Interviewer: The target is a tail assembly chaperone, or possibly one domain of it: MATTRTSKAAAQAEDAAEEAVDEVWLKLQTENHIPPIVIKAPGHDVLTLVEPTKDQIDAWRNAKDVEAGERALFGDQFDLVHEIFDNKPVHIWENFNVMYLKHMFGTTGDDDLKG

The starting binder is a nanobody, numbered sequentially along its chain, as is the target: DVQLVESGGGLVQAGGSLRLSCAASGFTFDDFDMYWGRQAPGKGREWVSGIDRLTGDTAYASSVKGRFTISRDNAKNTLYLQMNNLKPEDTALYYCVKALPLLSPDSPDLEGLGYWGQGTQVTVSS

Here is the predicted structure of the unmutated complex.
């Protein structure tokens, strides 16, 4: 009786803890979700740029050259980004940079305050 | 390792001049736009001036335009800020800043994302 009650209480506490952890994790994943950027440029595969991970952001901030920073942000899409934009007028590249940064990081002063 | 070492700060009378230098190492200096930022006591960080890596085009905060001149020497991996006609409101810790890839001078609300040096103190007495 005592062993069974102790086991049941422990199981109930474990279930409650698991449920609370799952609920918090789900909330973290879904709140303020940033959808991928999808670009369909004529003559190229579809470019899909997902939200960078924290490790990718850290690598971008600590990049020792431009290529390293771009590879950190774009991941496996890096080659496609340059295939699409390298032979286009430079203002298209500049517009893409602005759009990317606004989409992924916002354009408010919040990032400046973190600075 | 990325390093930005500012120097040239000090105490100066209002109306005076100072020239700040920033020695950069640990990264490809020519690859990055460079900025000067500052932080006055008890205030947030403020963008002061920037210089484009390719064109050398410069930009200035309205509060310093006409008085401050940013320049860079890519051969020496050095960034400069010539500050003339200094005012007490210019008193601040001045930082050399390496831009991040994709950042541009036309995205001022993101300048706080850069890599900031340790700073050099400028104090302007009235």
């Amino acid at each position: 009786m005592a062993t069974t009650r102790t086991s049941k209480a422990a199981a109930q506490a474990e279930d409650a803890a698991e449920e609370a952890v799952d609920e918090v994790w789900l909330k973290l994943q879904t709140e303020n979700h940033i959808p991928p950027i999808v670009i369909k440029a004529p003559g190229h595969d579809v470019l899909t740029l997902v939200e960078p991970t924290k490790d990718q952001i850290d690598a971008w901030r600590n990049a020792k050259d431009v290529e390293a920073g771009e590879r950190a942000l774009f991941g496996d899409q890096f080659d496609l980004v340059h295939e699409i934009f390298d032979n286009k007028p430079v203002h298209i590249w500049e517009n893409f940079n602005v759009m990317y940064l606004k989409h992924m990081f916002g354009t408010t002063g919040d990032d400046d305050l973190k600075g | 390792d990325v390093q930005l070492v500012e120097s040239g700060g000090g105490l100066v009378q209002a109306g005076g001049s100072l020239r700040l230098s920033c020695a950069a190492s640990g990264f490809t200096f020519d690859d990055f736009d460079m900025y000067w930022g500052r932080q006055a006591p008890g205030k947030g960080r403020e963008w002061v001036s920037g210089i484009d890596r390719l064109t050398g085009d410069t930009a200035y905060a309205s509060s310093v335009k006409g008085r401050f001149t940013i320049s860079r020497d890519n051969a020496k991996n050095t960034l400069y800020l010539q500050m003339n006609n200094l005012k007490p409101e210019d008193t601040a810790l001045y930082y050399c800043v390496k831009a991040l890839p994709l950042l541009s001078p036309d995205s001022p609300d993101l300048e706080g994302l850069g890599y900031w040096g340790q700073g050099t103190q400028v104090t302007v007495s009235s």

Where do they meet?

Designer: The binder's CDR3 lies against a helical patch including target Trp60, Leu73, Phe74, Tyr100 and Leu101, while CDR1 meets target Lys64, Asp65 and Val66. All structures and binding effects here are computed, not measured. Each candidate is compared with the template, the best design so far.

Interviewer: Binder Asp109 touches target Thr107 and hydrogen-bonds to the Thr108 backbone, and binder Leu113 rests on target Trp60. Suppose we introduce D109N/L113M. What happens to binding?

Designer: Probably little. Asn109 only grazes target Asp110, while the flexible methionine reaches target Trp60, Phe105 and Leu113. The gain and loss may cancel, and the template stays.

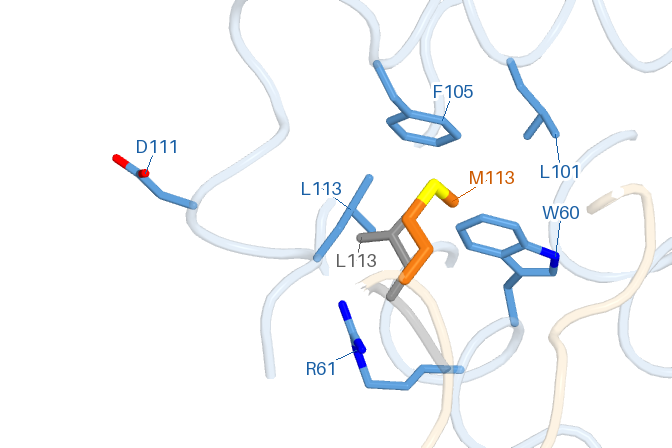
L113M near target Trp60, Phe105 and Leu113, with the old side chain gray, the new one orange and target residues blue. Here and below, any dashes link polar atoms that lie close in one sampled model; the discussion ignores those that don't recur across predictions.

Interviewer: What is P101W/L102V likely to do?

Designer: Binder Pro101 contacts target Trp60, Val66 and Gly69, with a backbone hydrogen bond to Trp60. Binder Leu102 nestles among target Glu70, Leu73, Phe74, Asn97, Tyr100 and Leu101. The pair likely does nothing overall. The tryptophan takes over much of leucine's pocket and hydrogen-bonds to Asn97, while the valine moves to Val66. One hydrophobic group seems to substitute for another.

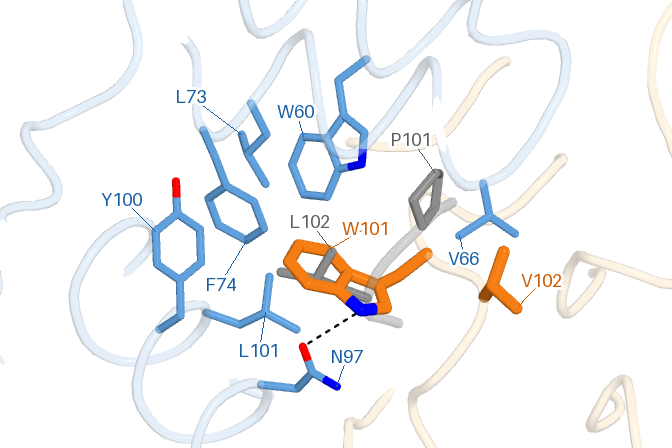
P101W/L102V with target Trp60, Val66, Leu73, Phe74 and Asn97.

Interviewer: Binder Thr28 makes a backbone hydrogen bond with target Lys64, and binder Leu110 touches target Leu101. Does T28W/L110I undermine the template?

Designer: No, it is predicted to keep pace, though the pose shifts. Trp28 retains the bond, which needs no particular side chain, and adds contact with target Asp65. Ile110 has no lasting contact.

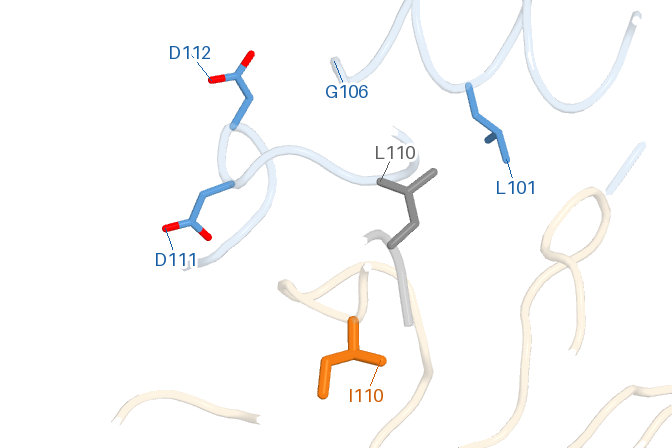
L110I near target Leu101 and Gly106.

Interviewer: I only have budget for improvements. Does L54S qualify? That CDR2 leucine has no stable hold on the target.

Designer: It doesn't; predicted binding is flat. Serine makes no regular contact either, so the position appears to lie outside the interface.

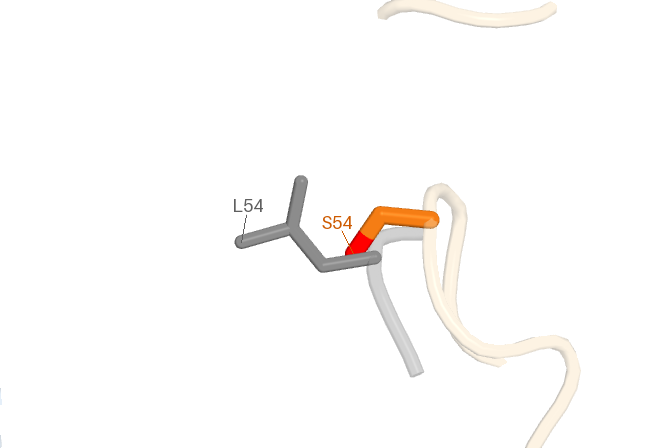
L54S, with no target residue close enough to draw.

Interviewer: Suppose binder Asp109, beside target Thr107 and Thr108, takes the opposite charge with D109R?

Designer: Probably little change. Arginine contacts target Gly106 and Thr107 and bonds to the Gly106 backbone. Binder Leu110 gains target Phe105 and binder Tyr115 gains Arg61, but binder Leu113 leaves Trp60. Charge at 109 seems unimportant.

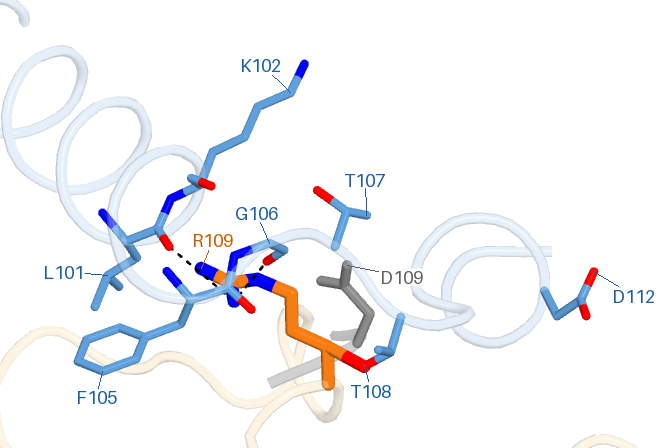
D109R beside target Gly106, Thr107 and Thr108.

Interviewer: Binder Leu100 lies against target Trp60 and Arg61, while binder Glu111 has no consistent partner. What is L100I/E111G likely to do?

Designer: Likely nothing. Isoleucine keeps Trp60 but loses Arg61, and glycine finds no partner. A similar hydrophobic side chain apparently serves at 100.

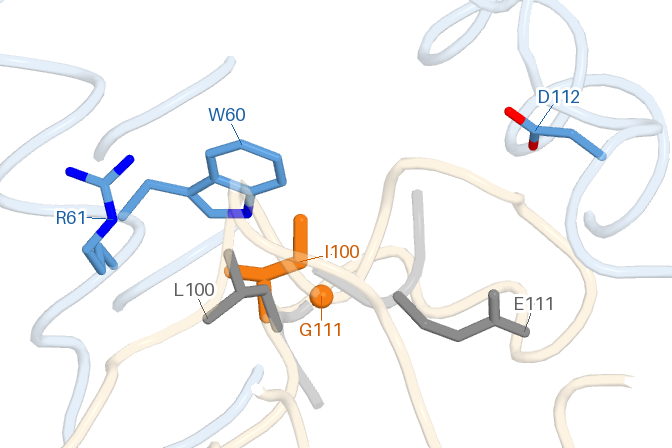
L100I/E111G with target Trp60, Arg61 and Asp112.

Interviewer: Does F32I/L113F undermine the contacts of binder Phe32 with target Lys64 and Asp65, and binder Leu113 with Trp60?

Designer: Overall, predicted binding holds level. Ile32 keeps only Asp65, while Phe113 contacts target Trp60 and Phe105 and makes a backbone hydrogen bond to Arg61. Binder Arg53 gains target Val66, and binder Leu102 loses Asn97. These exchanges may simply balance.

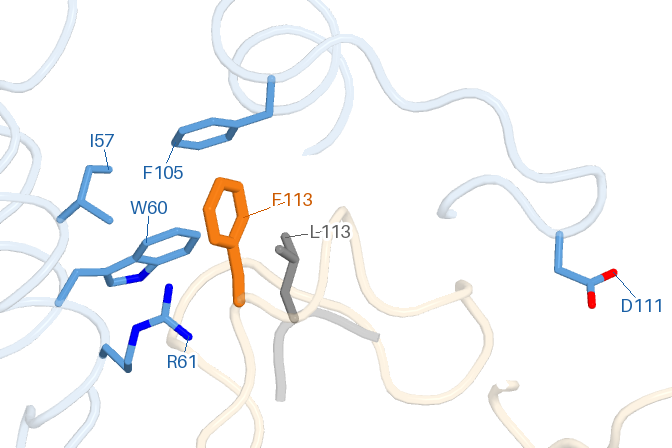
L113F near target Trp60, Arg61 and Phe105.

Interviewer: Does L100Y/L102D earn a place in my budget? It replaces the leucine on target Trp60 and Arg61 and the one in the Phe74 pocket.

Designer: It doesn't; predicted binding goes down. No reliable pose emerges, so there are no contacts to interpret. Burying aspartate among hydrophobic residues is plausibly costly, but the tyrosine could contribute too.

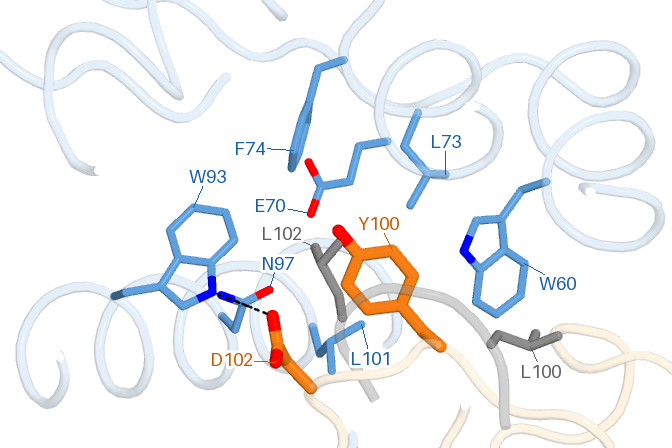
L102D/L100Y with target Trp60, Leu73, Phe74 and Leu101.

Interviewer: Suppose that pocket leucine and the one touching target Leu101 change through L102I/L110A?

Designer: Probably little difference. Ile102 still reaches target Leu73, Asn97, Tyr100 and Leu101, which suggests the pocket accepts another hydrophobic shape. Ala110 loses contact, binder Leu113 leaves Trp60, and binder Tyr115 gains Arg61. We still have the starting template.

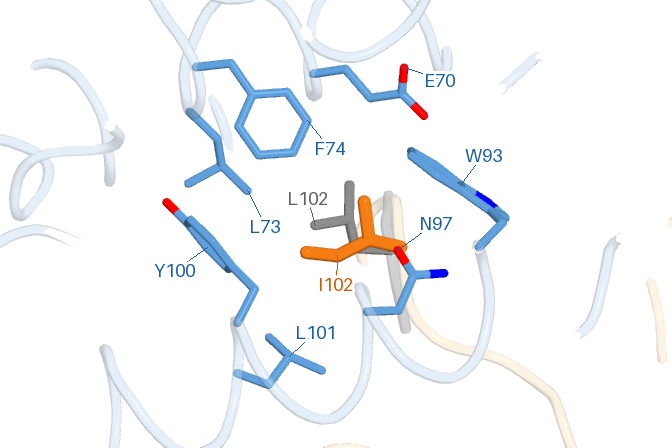
L102I among target Leu73, Asn97, Tyr100 and Leu101.

Interviewer: What is L100P/G112S likely to do? Binder Leu100 touches target Trp60 and Arg61, and Gly112 has no settled contact.

Designer: Likely enhance binding, so this becomes the template. Pro100 keeps Trp60 and Ser112 brushes Arg61. Binder Tyr115 gains target Asn62, while binder Leu110 loses Leu101. The contacts explain little. Consecutive prolines might stiffen CDR3 in a useful shape, but this candidate doesn't separate the mutations.

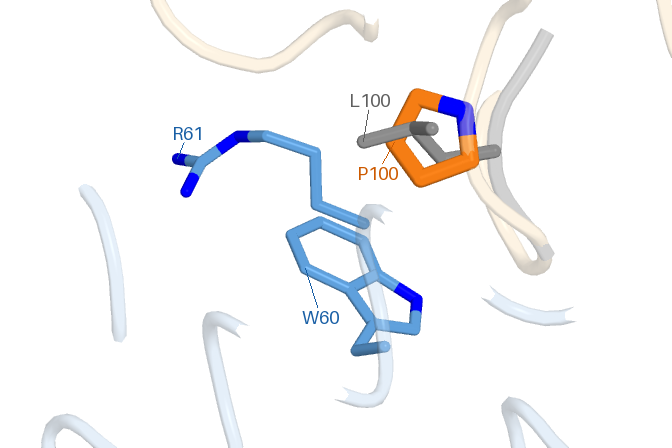
L100P beside target Trp60 and Arg61.

Interviewer: Binder Phe27 leans on target Lys64, and binder Ser104 has no steady partner. Does F27L/S104R undermine the new template?

Designer: No, it is expected to keep pace. Leu27 still meets Lys64, now joined by binder Val2, so an aromatic ring seems dispensable there. Arg104 only skims target Glu94.

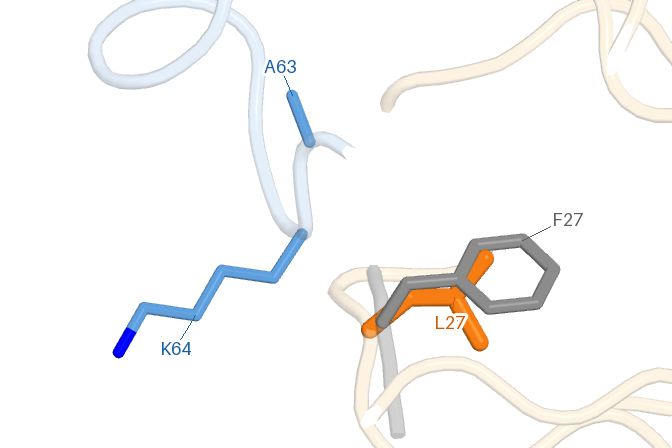
F27L next to target Ala63 and Lys64.

Interviewer: Binder Asp31 touches target Val66, and Ser112 brushes Arg61. Does D31E/S112G qualify as an improvement?

Designer: It qualifies; predicted binding goes up, and it becomes the template. Glu31 hydrogen-bonds to the Val66 backbone and contacts target Asp65, despite their like charges. Binder Phe32 gains Val66, while Leu102 loses Leu73. Glutamate's extra reach may help, though the mutations aren't separated. With glycine restored and still brushing Arg61, the earlier serine evidently isn't needed.

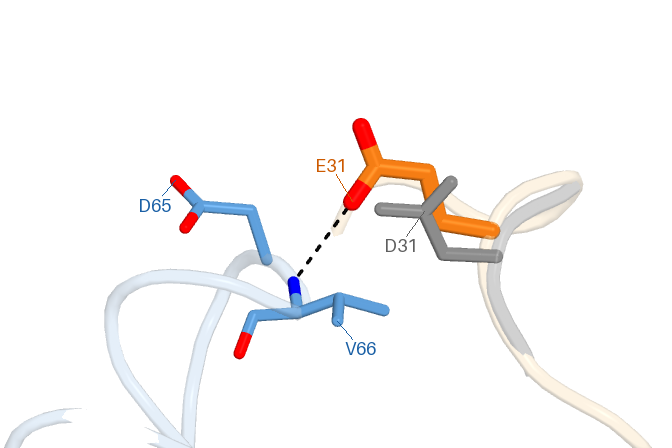
D31E beside target Asp65 and Val66.

Interviewer: In this template, binder Glu111 just grazes target Thr107. Suppose we introduce E111I?

Designer: Binding would likely improve greatly, and we carry it forward. Ile111 itself has no persistent target contact, but binder Leu102 regains target Leu73 and binder Leu103 gains Trp60. The effect may be indirect, through the loop's shape. Removing a charge near the target's acidic tail could help, but the earlier candidate containing E111G was flat, so that is an incomplete explanation.

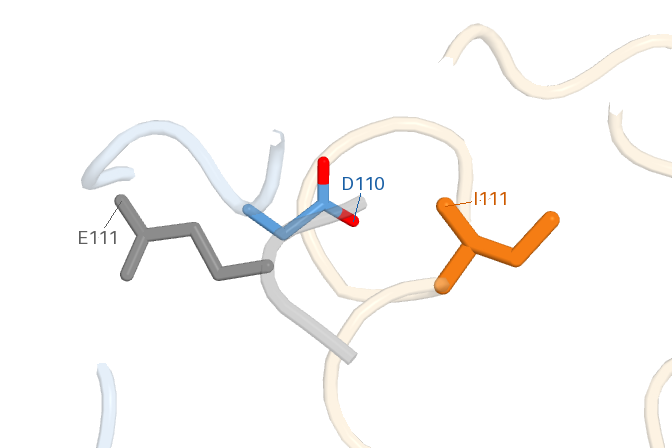
E111I near target Asp110, with the old binder laid onto the new pose.

Interviewer: Binder Leu54 remains away from the target, and Leu103 now contacts target Trp60 and Leu101. What is L54S/L103M likely to do?

Designer: Likely nothing. Ser54 stays out of contact, and methionine keeps both partners, presumably because it is similarly sized and hydrophobic.

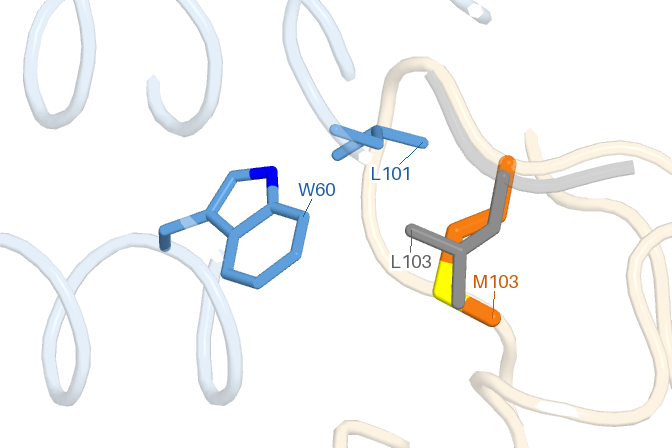
L103M with target Trp60 and Leu101.

Interviewer: Binder Gly26 is only fleetingly near target Lys64. Does G26E undermine anything?

Designer: No, predicted binding stays level. Glutamate could pair with a lysine in principle, but here it makes only the same glancing contact.

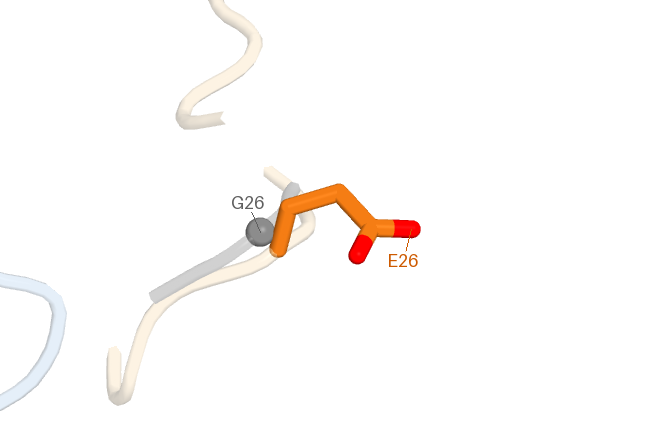
G26E, with no target residue near enough to be shown.

Interviewer: Binder Lys98 hydrogen-bonds to the backbones of target Arg61 and Ala63. Is K98V worth my budget?

Designer: It isn't; predicted binding falls sharply. Valine loses contact with the target, and binder Leu103 slips off Trp60. Lysine's long, charged side chain can donate hydrogen bonds to carbonyls at the end of that helix. Valine cannot, which probably removes an anchor for CDR3.

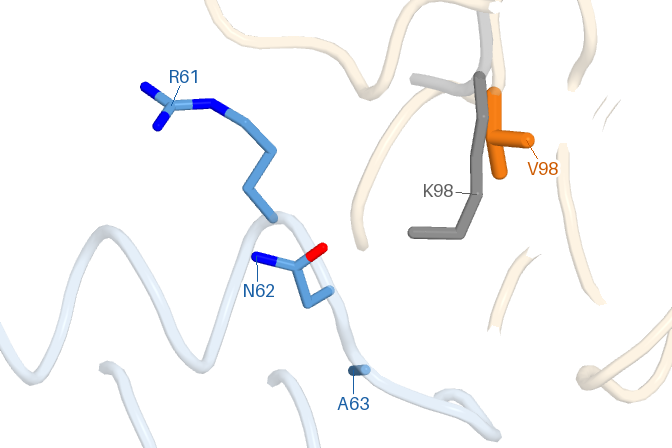
K98V beside target Arg61, Asn62 and Ala63.

Interviewer: Binder Ser107 has no regular partner, and Leu110 now rests on target Leu101 and Phe105. Suppose we make S107N/L110K?

Designer: Binding would probably weaken. Lys110 keeps Phe105 and bonds to the target's Gly106 backbone but gives up Leu101, which Asn107 only brushes. Binder Leu103 loses Trp60. Earlier candidates with isoleucine or alanine at 110 lost Leu101 without penalty, so the new charge or the asparagine may be disturbing the loop.

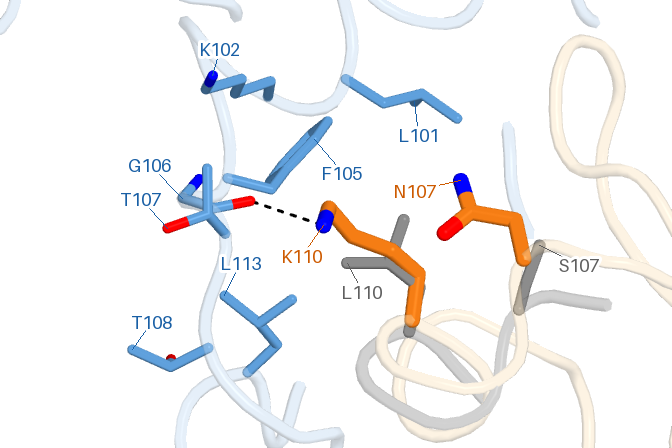
L110K/S107N near target Leu101, Phe105 and Gly106.

Interviewer: Binder Leu102 sits among target Leu73, Phe74, Asn97, Tyr100 and Leu101. What is L102R likely to do?

Designer: Likely diminish binding severely. Arginine leaves the pocket and merely grazes target Val66. The pose shifts, binder Leu103 picks up Asn97, Phe32 loses Val66, and Glu31 moves away from Asp65. Together with the aspartate candidate, this suggests the pocket rejects either charge.

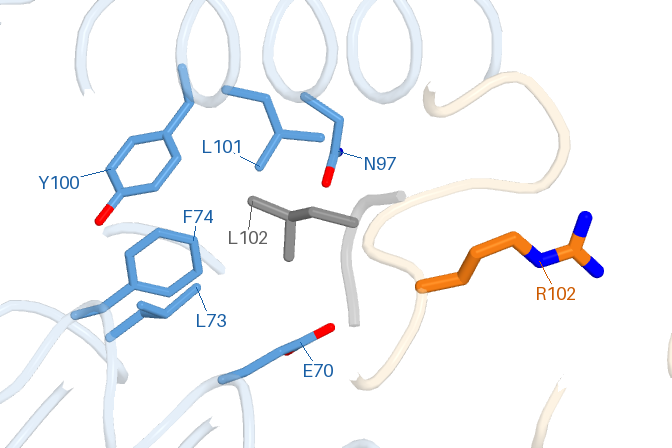
L102R with target Leu73, Phe74, Tyr100 and Leu101.

Interviewer: Which design comes out best?

Designer: The one carrying D31E/L100P/E111I. It is predicted to bind far better than the start, with a confidently modelled interface: DVQLVESGGGLVQAGGSLRLSCAASGFTFDEFDMYWGRQAPGKGREWVSGIDRLTGDTAYASSVKGRFTISRDNAKNTLYLQMNNLKPEDTALYYCVKAPPLLSPDSPDLIGLGYWGQGTQVTVSS

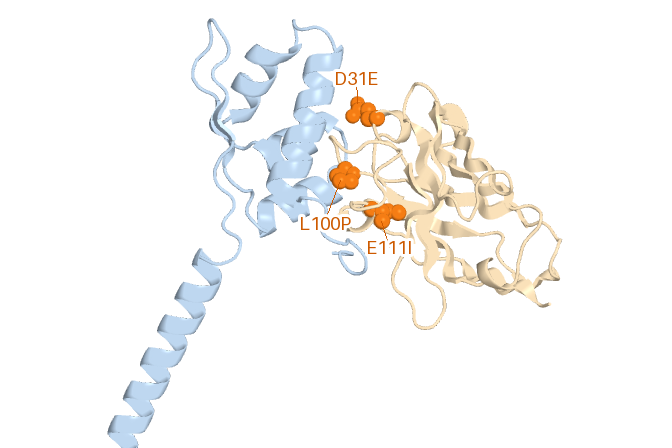
The final complex, with the target pale blue, the binder pale orange and side chains that differ from the start as orange spheres.

Interviewer: So what does this target want from a binder?

Designer: The predictions favor hydrophobic CDR3 side chains over the helical patch. Binder Leu102 fills the pocket around target Leu73, Phe74, Tyr100 and Leu101, where isoleucine is also tolerated. Binder Pro100, Pro101, Leu103 and Leu113 gather on target Trp60, and binder Leu110 covers Leu101 and Phe105.

They also favor hydrogen bonds to the target's backbone, from binder Lys98 to Arg61 and Ala63, Thr28 to Lys64, and Glu31 to Val66. Isoleucine is strongly preferred to glutamate at binder position 111, apparently for an indirect reason, while the changes tried at 26, 54 and 109 make little difference. Avoid charge at 102, avoid giving up Lys98, and be wary of combining Lys110 with Asn107.